# A minibinder interface on insect phosphopantothenoylcysteine decarboxylase

A phenylalanine beside a pair of histidines marked this site on the target, phosphopantothenoylcysteine decarboxylase from Hexapoda. All structures and binding outcomes here were computed rather than measured, and are plausible estimates at best.

Target sequence: MMEKNKKNVLLCCTGSVATIKLKPLLDEILKHGTVVRVVVTEHAQHFFSAGDIPDGVEVFQDSDEWSMWKKRGDPVLHIDLGKWADAILIAPLDANTLAKIAQGICDNLLTCVIRAWDVRKPLLFCPAMNTRMWEHPVTASQICILKSWGYTEVPCIAKTLVCGDTGLGAMAELDTIVNALLGTISTV

Starting 67-residue minibinder: GNEEMDRELEELIERFAKRLSKAYRAGDDEEEMRISYEAVKRFRKFAEKYGVDTVWAMEKLSKVTLW

This is the structural model for those sequences.
Amino acid sequence: MMEKNKKNVLLCCTGSVATIKLKPLLDEILKHGTVVRVVVTEHAQHFFSAGDIPDGVEVFQDSDEWSMWKKRGDPVLHIDLGKWADAILIAPLDANTLAKIAQGICDNLLTCVIRAWDVRKPLLFCPAMNTRMWEHPVTASQICILKSWGYTEVPCIAKTLVCGDTGLGAMAELDTIVNALLGTISTV
Amino acid sequence: GNEEMDRELEELIERFAKRLSKAYRAGDDEEEMRISYEAVKRFRKFAEKYGVDTVWAMEKLSKVTLW
């Protein structure tokens, strides 16, 4: 029996400023012998640059699916990414994409990958949003929906703002995210 | 150089942290996001000017924001 010696991780980044942490997150995940591909939403692209991406890591965006869809029989990118991935990590997961996933909306590359994801494979999600969005009752309902499918939440954290108020909704610390991912993929 | 960089970084952090906190207290999610986009752009220019890592500079702001 040949043992798979590397896990394929699809890292999905959405439109939260927490996407500025993409580079250090990638650096930590790659240290553990994983193969990583990145999918970004349009709004996530505001928060990183090409120089933030380590050599050997592919980044996919919506236009890549259209450029690959040229004739009958051409690969369907969102299907190919889902087949390739052993696990999905969504970090950050913003309020808009959480809502889309919970309702089965697939109107961009990232949501199409997730809409076709085999729920028997691991998916971890790391919410990041403004505190008022976090506290809205629909957020908890949508998180429950994802968890009911067997997906793993890495909970958001509170931060103390310069005004002295404490706000919940910040993405979990990178160590927490990486440990959760590694713990999950080491059992598969 | 380091004193100039440190002073400019401190001023950027203070300015954006105050603006973000004001938007947070007002419950103005759109303004909070707009300020965040502006901050990312401004911190990239700072990092380019001083030859430092953008993520390193922005992490200091993130410690006093909901980032």

Each trial made replacements in the parent sequence, meaning the best binder up to that point.

## The Phe47 patch and the target loops

In trial 1, replacing Val40 (helix 2) with Asp and Val64 (helix 3) with Tyr was a predicted loss for binding. Val40 had rested on target Phe47, whereas Asp only grazed target Ile20 and His46. Tyr64 lay against target Val162, while binder helix 1 lost contacts with that loop. A carboxylate beside a hydrophobic patch was the likelier culprit, although neither replacement was isolated. Both were discarded.

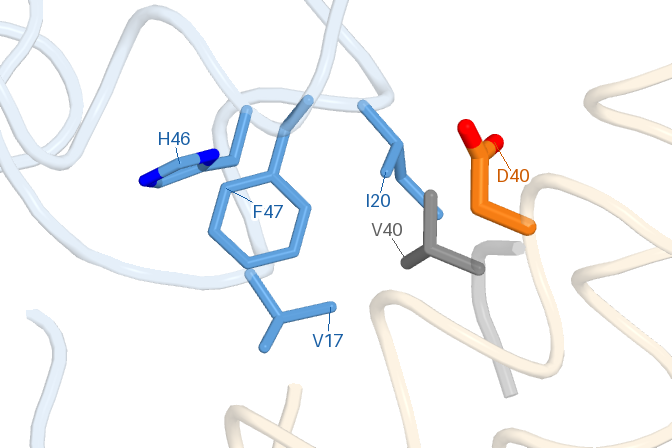
Binder Val40 to Asp, with the old side chain gray, the new one orange and target Val17, Ile20, His46 and Phe47 blue. Here and below, any dashes link polar atoms that lie close in one sampled model; the description keeps to bonds found in a majority of the models.

In trial 2, the binder with Lys18 to Arg (helix 1) and Leu66 to Tyr (C-terminal loop) was modelled as a hit comparable to the parent sequence. Either basic residue at position 18 merely brushed target Val162. Tyr66 traded leucine's contact with target Gly167 for Asn130, Thr131 and Leu161, plus a backbone hydrogen bond to Ala170. Losses at target Cys163 may have offset this, and the parent sequence stayed.

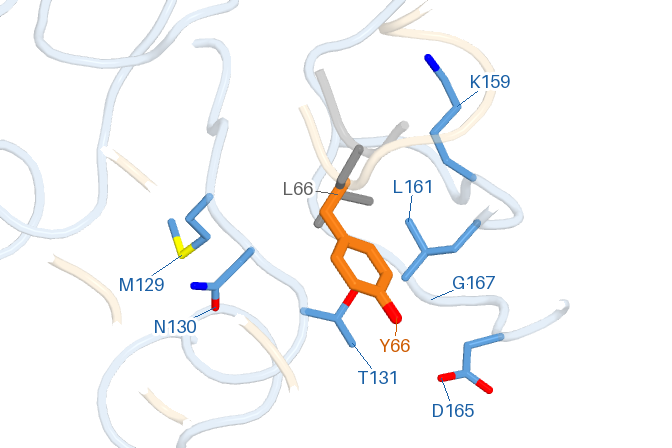
Binder Leu66 to Tyr near target Asn130, Thr131, Leu161 and Gly167.

Trial 3 changed Val64 to His and Leu66 to Asn: no predicted change in binding. His64 paired its backbone with that of target Val162, and Asn66 lay on target Asn130 and Leu161 instead of Gly167. As in trial 2, binder Tyr24 gained target Asn130 and Arg132 while Cys163 contacts disappeared, suggesting an even exchange. Neither replacement was kept.

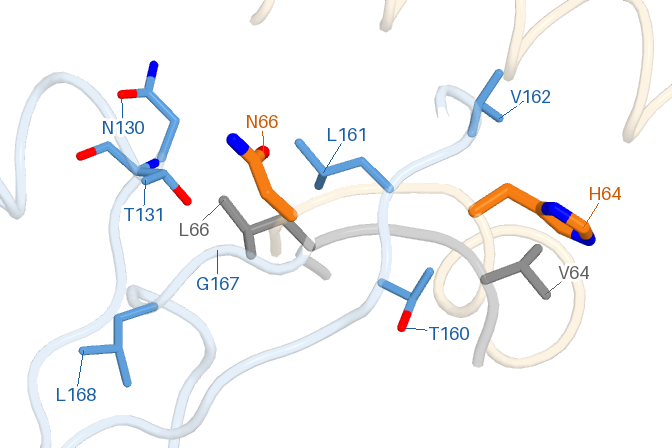
Binder Val64 to His and Leu66 to Asn near target Asn130, Leu161 and Val162.

According to the structural model, Thr54 to Phe (helix 3) with Leu66 to Asp increased binding in trial 4. Thr54 had lacked a stable partner, but the larger ring reached target Ile20. Asp66 met target Asn130 and Leu161 and hydrogen-bonded to the Thr131 backbone. Binder Tyr24 shifted as in the neutral trials, so the added hydrophobic cover or the Asp66 bond better explained the gain. Both replacements entered the parent sequence.

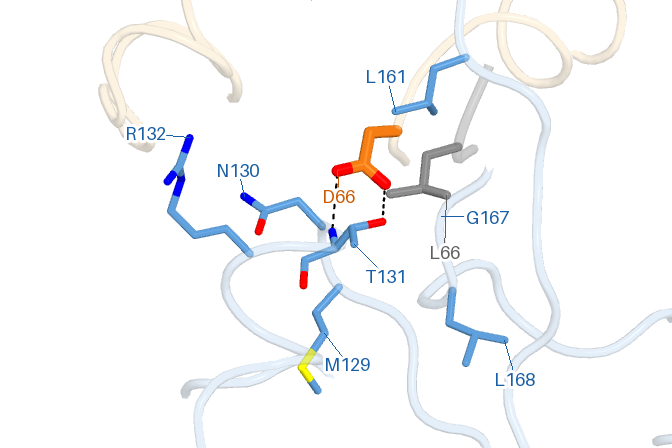
Binder Leu66 to Asp near target Asn130, Thr131 and Leu161.

## Target Asp52 and Val17

In trial 5, Arg44 to Tyr (helix 2) with Val64 to Ser was predicted to be binding-neutral. Arginine's salt bridge to target Asp52 became a hydrogen bond, and the tyrosine also leaned on target Phe48 and Ser49, bonding to the latter's backbone. Ser64 gave up valine's packing and backbone bond with target Val162. These effects may have cancelled, and the pair was dropped.

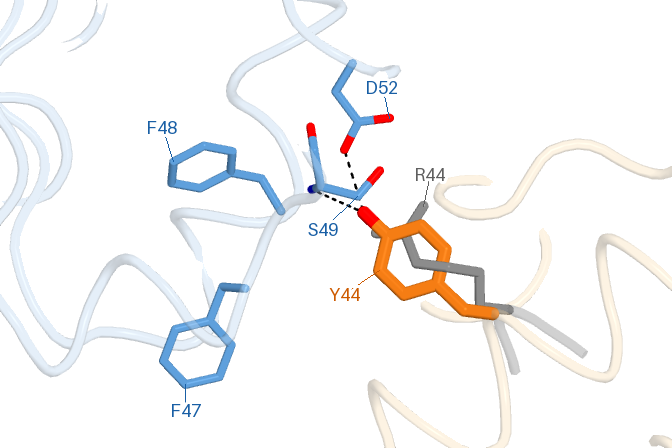
Binder Arg44 to Tyr near target Phe48, Ser49 and Asp52.

In trial 6, the binder with Ser36 to Gln (helix 2) and Ser62 to Leu (helix 3) was a stronger predicted hit than the parent sequence. Ser36 had touched target Phe47, and Ser62 had hydrogen-bonded to target Lys159. Both longer side chains settled on target Val17, and burying it plausibly outweighed the lost bonds. Binder Trp67 gained packing on target Asn130 as Asp66 lost it. Both replacements were carried forward.

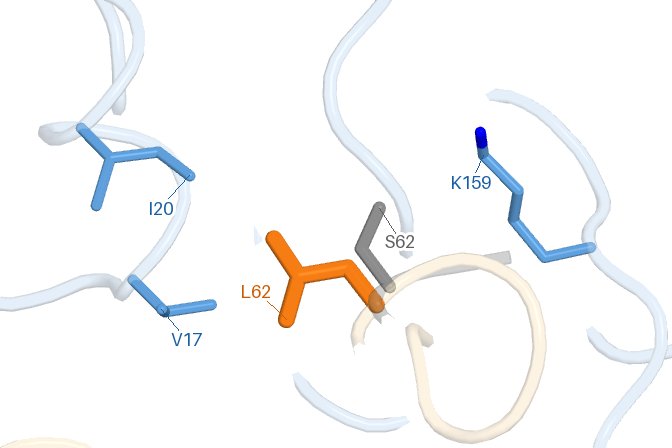
Binder Ser62 to Leu near target Val17, Ile20 and Lys159.

## Around target Arg132 and Lys21

Trial 7 changed Tyr24 (helix 1) and Lys63 (helix 3) to Glu: a worse binder in the prediction. Tyr24 had lain across target Asn130 and Arg132, its backbone bonding to the arginine, but Glu24 held no lasting contact. Glu63 gained a backbone bond to target Val162, where lysine had only skimmed Thr160. Losing the aromatic ring probably mattered more, and the parent sequence was retained.

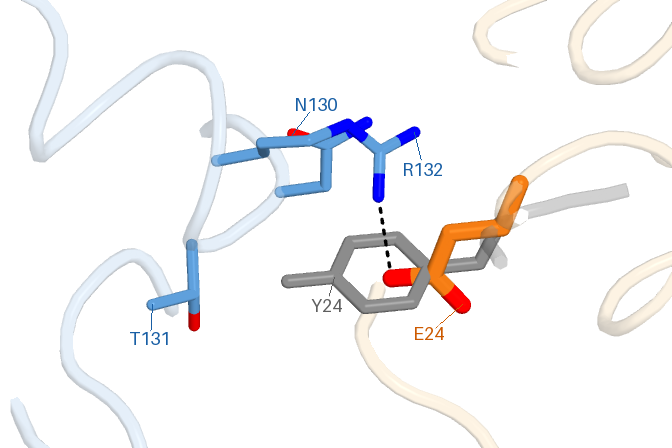
Binder Tyr24 to Glu near target Asn130, Thr131 and Arg132.

According to the structural model, Phe54 to Ile with Glu59 to Asp, both in helix 3, decreased binding in trial 8. Ile54 no longer reached target Ile20, and Asp59 lost glutamate's packing and salt bridge with target Lys21. Hydrophobicity and charge were conserved, so reach seemed to matter at one or both positions. The pair was rejected.

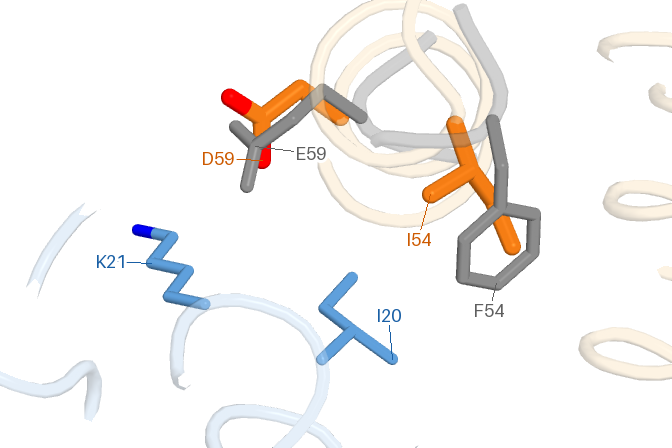
Binder Phe54 to Ile and Glu59 to Asp near target Ile20 and Lys21.

In trial 9, Asp28 to Arg (the loop before helix 2) with Asp29 to Leu (helix 2) was a computed loss for binding. Position 28 had no persistent target partner either way. Leu29 still touched target Met133 but could not make aspartate's hydrogen bond to Asn130. That loss, or the shift toward positive charge near target Arg132, may have been responsible. Neither replacement was adopted.

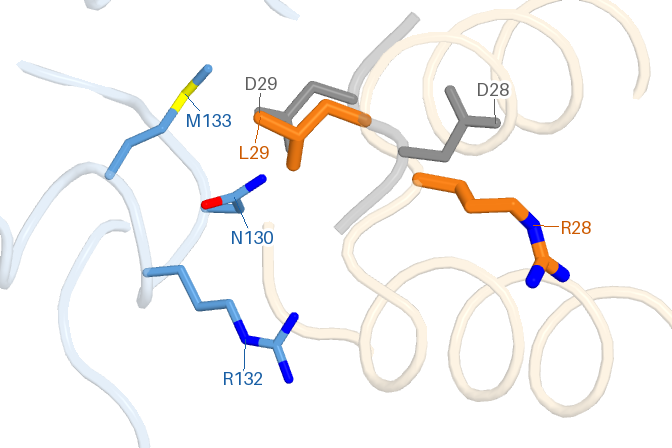
Binder Asp28 to Arg and Asp29 to Leu near target Asn130, Arg132 and Met133.

## The target's Leu161 segment and aromatic patch

In trial 10, the binder with Gln36 to Ser and Asp66 to Pro was predicted to match the parent sequence, which stayed in place. Ser36 preserved contact with target Val17 and added Phe47, so glutamine's length looked dispensable. Pro66 sat against target Leu161, which Asp66 by then only grazed, to no evident advantage.

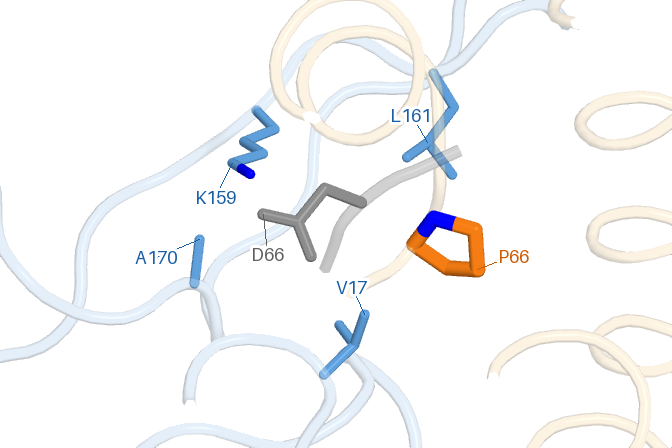
Binder Asp66 to Pro near target Lys159, Leu161 and Ala170.

Trial 11 changed Ser21 (helix 1) to Trp and Arg44 to Asn: a far worse predicted binder. Arg44 had touched target Phe48 and formed a salt bridge with Asp52, while the short, neutral Asn reached neither. Trp21 pressed on target Leu161 and Cys163 in place of serine's partner, Val162. The lost anchor, the added bulk or both could explain the drop, despite new bonds from binder Asp66 to target Thr131. Both replacements were discarded.

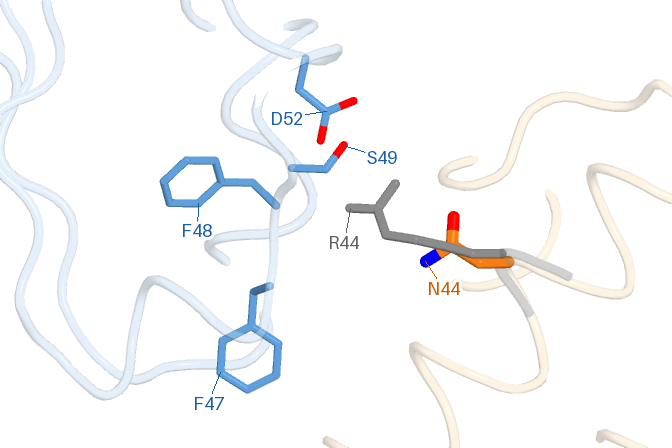
Binder Arg44 to Asn near target Phe48, Ser49 and Asp52.

According to the structural model, Tyr37 to Phe (helix 2) with Leu62 to Phe left binding essentially unaffected in trial 12. Phe37 lost the hydrogen bond to target His43 but nestled against His43, His46 and Phe47, suggesting that the ring mattered more than the hydroxyl. Phe62 kept target Val17 and added Ile20. The parent sequence was unchanged.

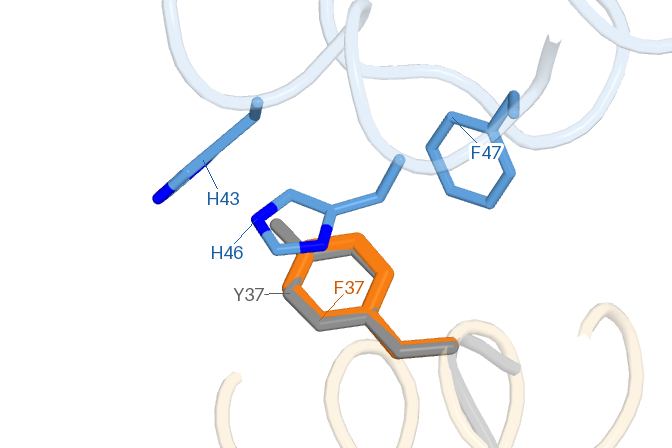
Binder Tyr37 to Phe near target His43, His46 and Phe47.

In trial 13, Gly27 to Gln (the loop after helix 1) with Asp66 to Trp was computed to be binding-neutral. Both positions had made only glancing contacts. Gln27 now lay on target Arg132, and Trp66 spread over target Leu161, Asp165 and Thr166. The contacts did not explain why this brought no gain, and neither replacement was kept.

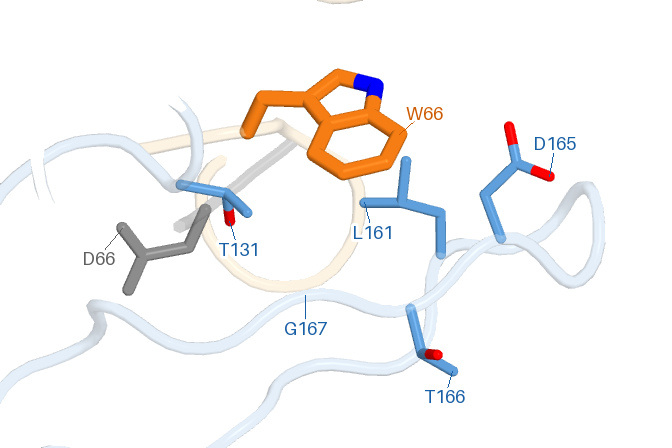
Binder Asp66 to Trp near target Leu161, Asp165 and Thr166, with the old binder overlaid on the new pose.

## Target Val162 and Lys159

In trial 14, the binder with Val64 to Tyr and Thr65 to Val (C-terminal loop) was a stronger predicted hit than the parent sequence. Tyr64 lay against target Val162, and the backbone bond to that residue passed from binder position 64 to Lys63. Val65, like threonine, scarcely met the target. Binder Val55 gained target Ile20 and binder Asp66 regained target Asn130, although binder Asp29 and Glu32 lost their bonds to it. Tyr64 had also appeared in the unfavorable trial 1, so any benefit from its ring presumably depended on context. Both replacements were carried forward.

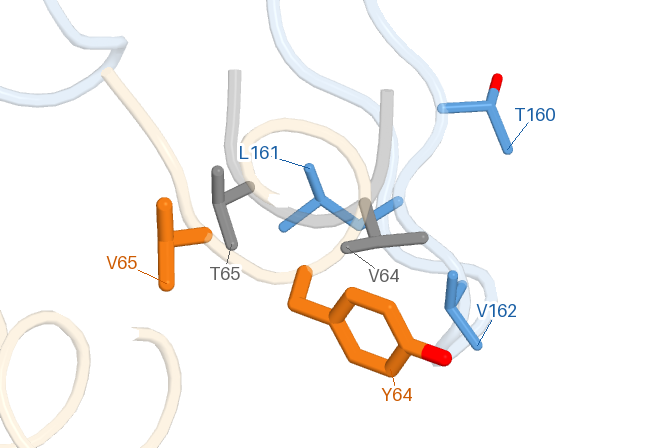
Binder Val64 to Tyr and Thr65 to Val near target Thr160, Leu161 and Val162.

Trial 15 returned Gln36 and Leu62 to Ser: no expected change in binding. Position 36 touched target Phe47 either way, while Ser62 exchanged packing on target Val17 for a backbone hydrogen bond to Lys159. The advantage seen in trial 6 thus seemed to depend on the surrounding sequence. The parent sequence was retained.

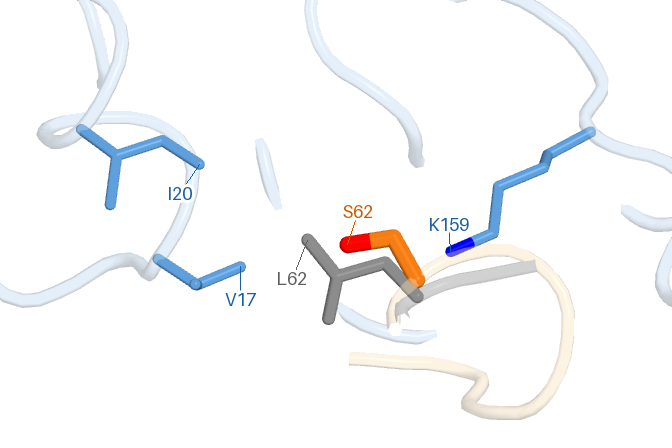
Binder Leu62 to Ser near target Val17, Ile20 and Lys159.

## The whole interface

The best design came from trial 14 and carried Phe54, Asp66, Gln36, Leu62, Tyr64 and Val65. It was predicted to bind far better than the start, with a confidently modelled interface.

Final sequence: GNEEMDRELEELIERFAKRLSKAYRAGDDEEEMRIQYEAVKRFRKFAEKYGVDFVWAMEKLLKYVDW

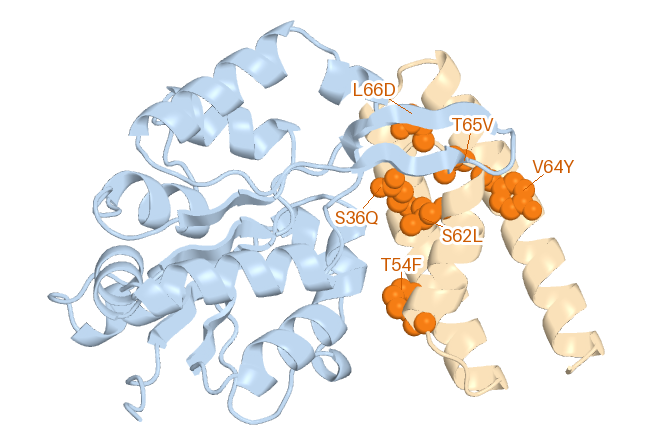
The final complex, with the target pale blue, the binder pale orange and side chains that differ from the start as orange spheres.

The predictions favored hydrophobic cover of target Ile20 by binder Phe54, Val55 and Met58, and of target Phe47 by binder Met33, Val40 and an aromatic residue at 37. Binder Trp67 and Leu62 covered target Val17, although positions 36 and 62 tolerated alternatives. Tyrosines at binder positions 24 and 64 suited target Arg132 and Val162, respectively. The favored polar contacts were binder Asp66 with target Thr131, and the long, charged Arg44 and Glu59 with target Asp52 and Lys21. Tyr also appeared acceptable at 44.

Judging from paired replacements, the predictions disfavored acidic residues at binder positions 24 and 40, shorter side chains at 54 and 59, removal of both aspartates at 28 and 29, and above all a bulky residue at 21 combined with a short one at 44.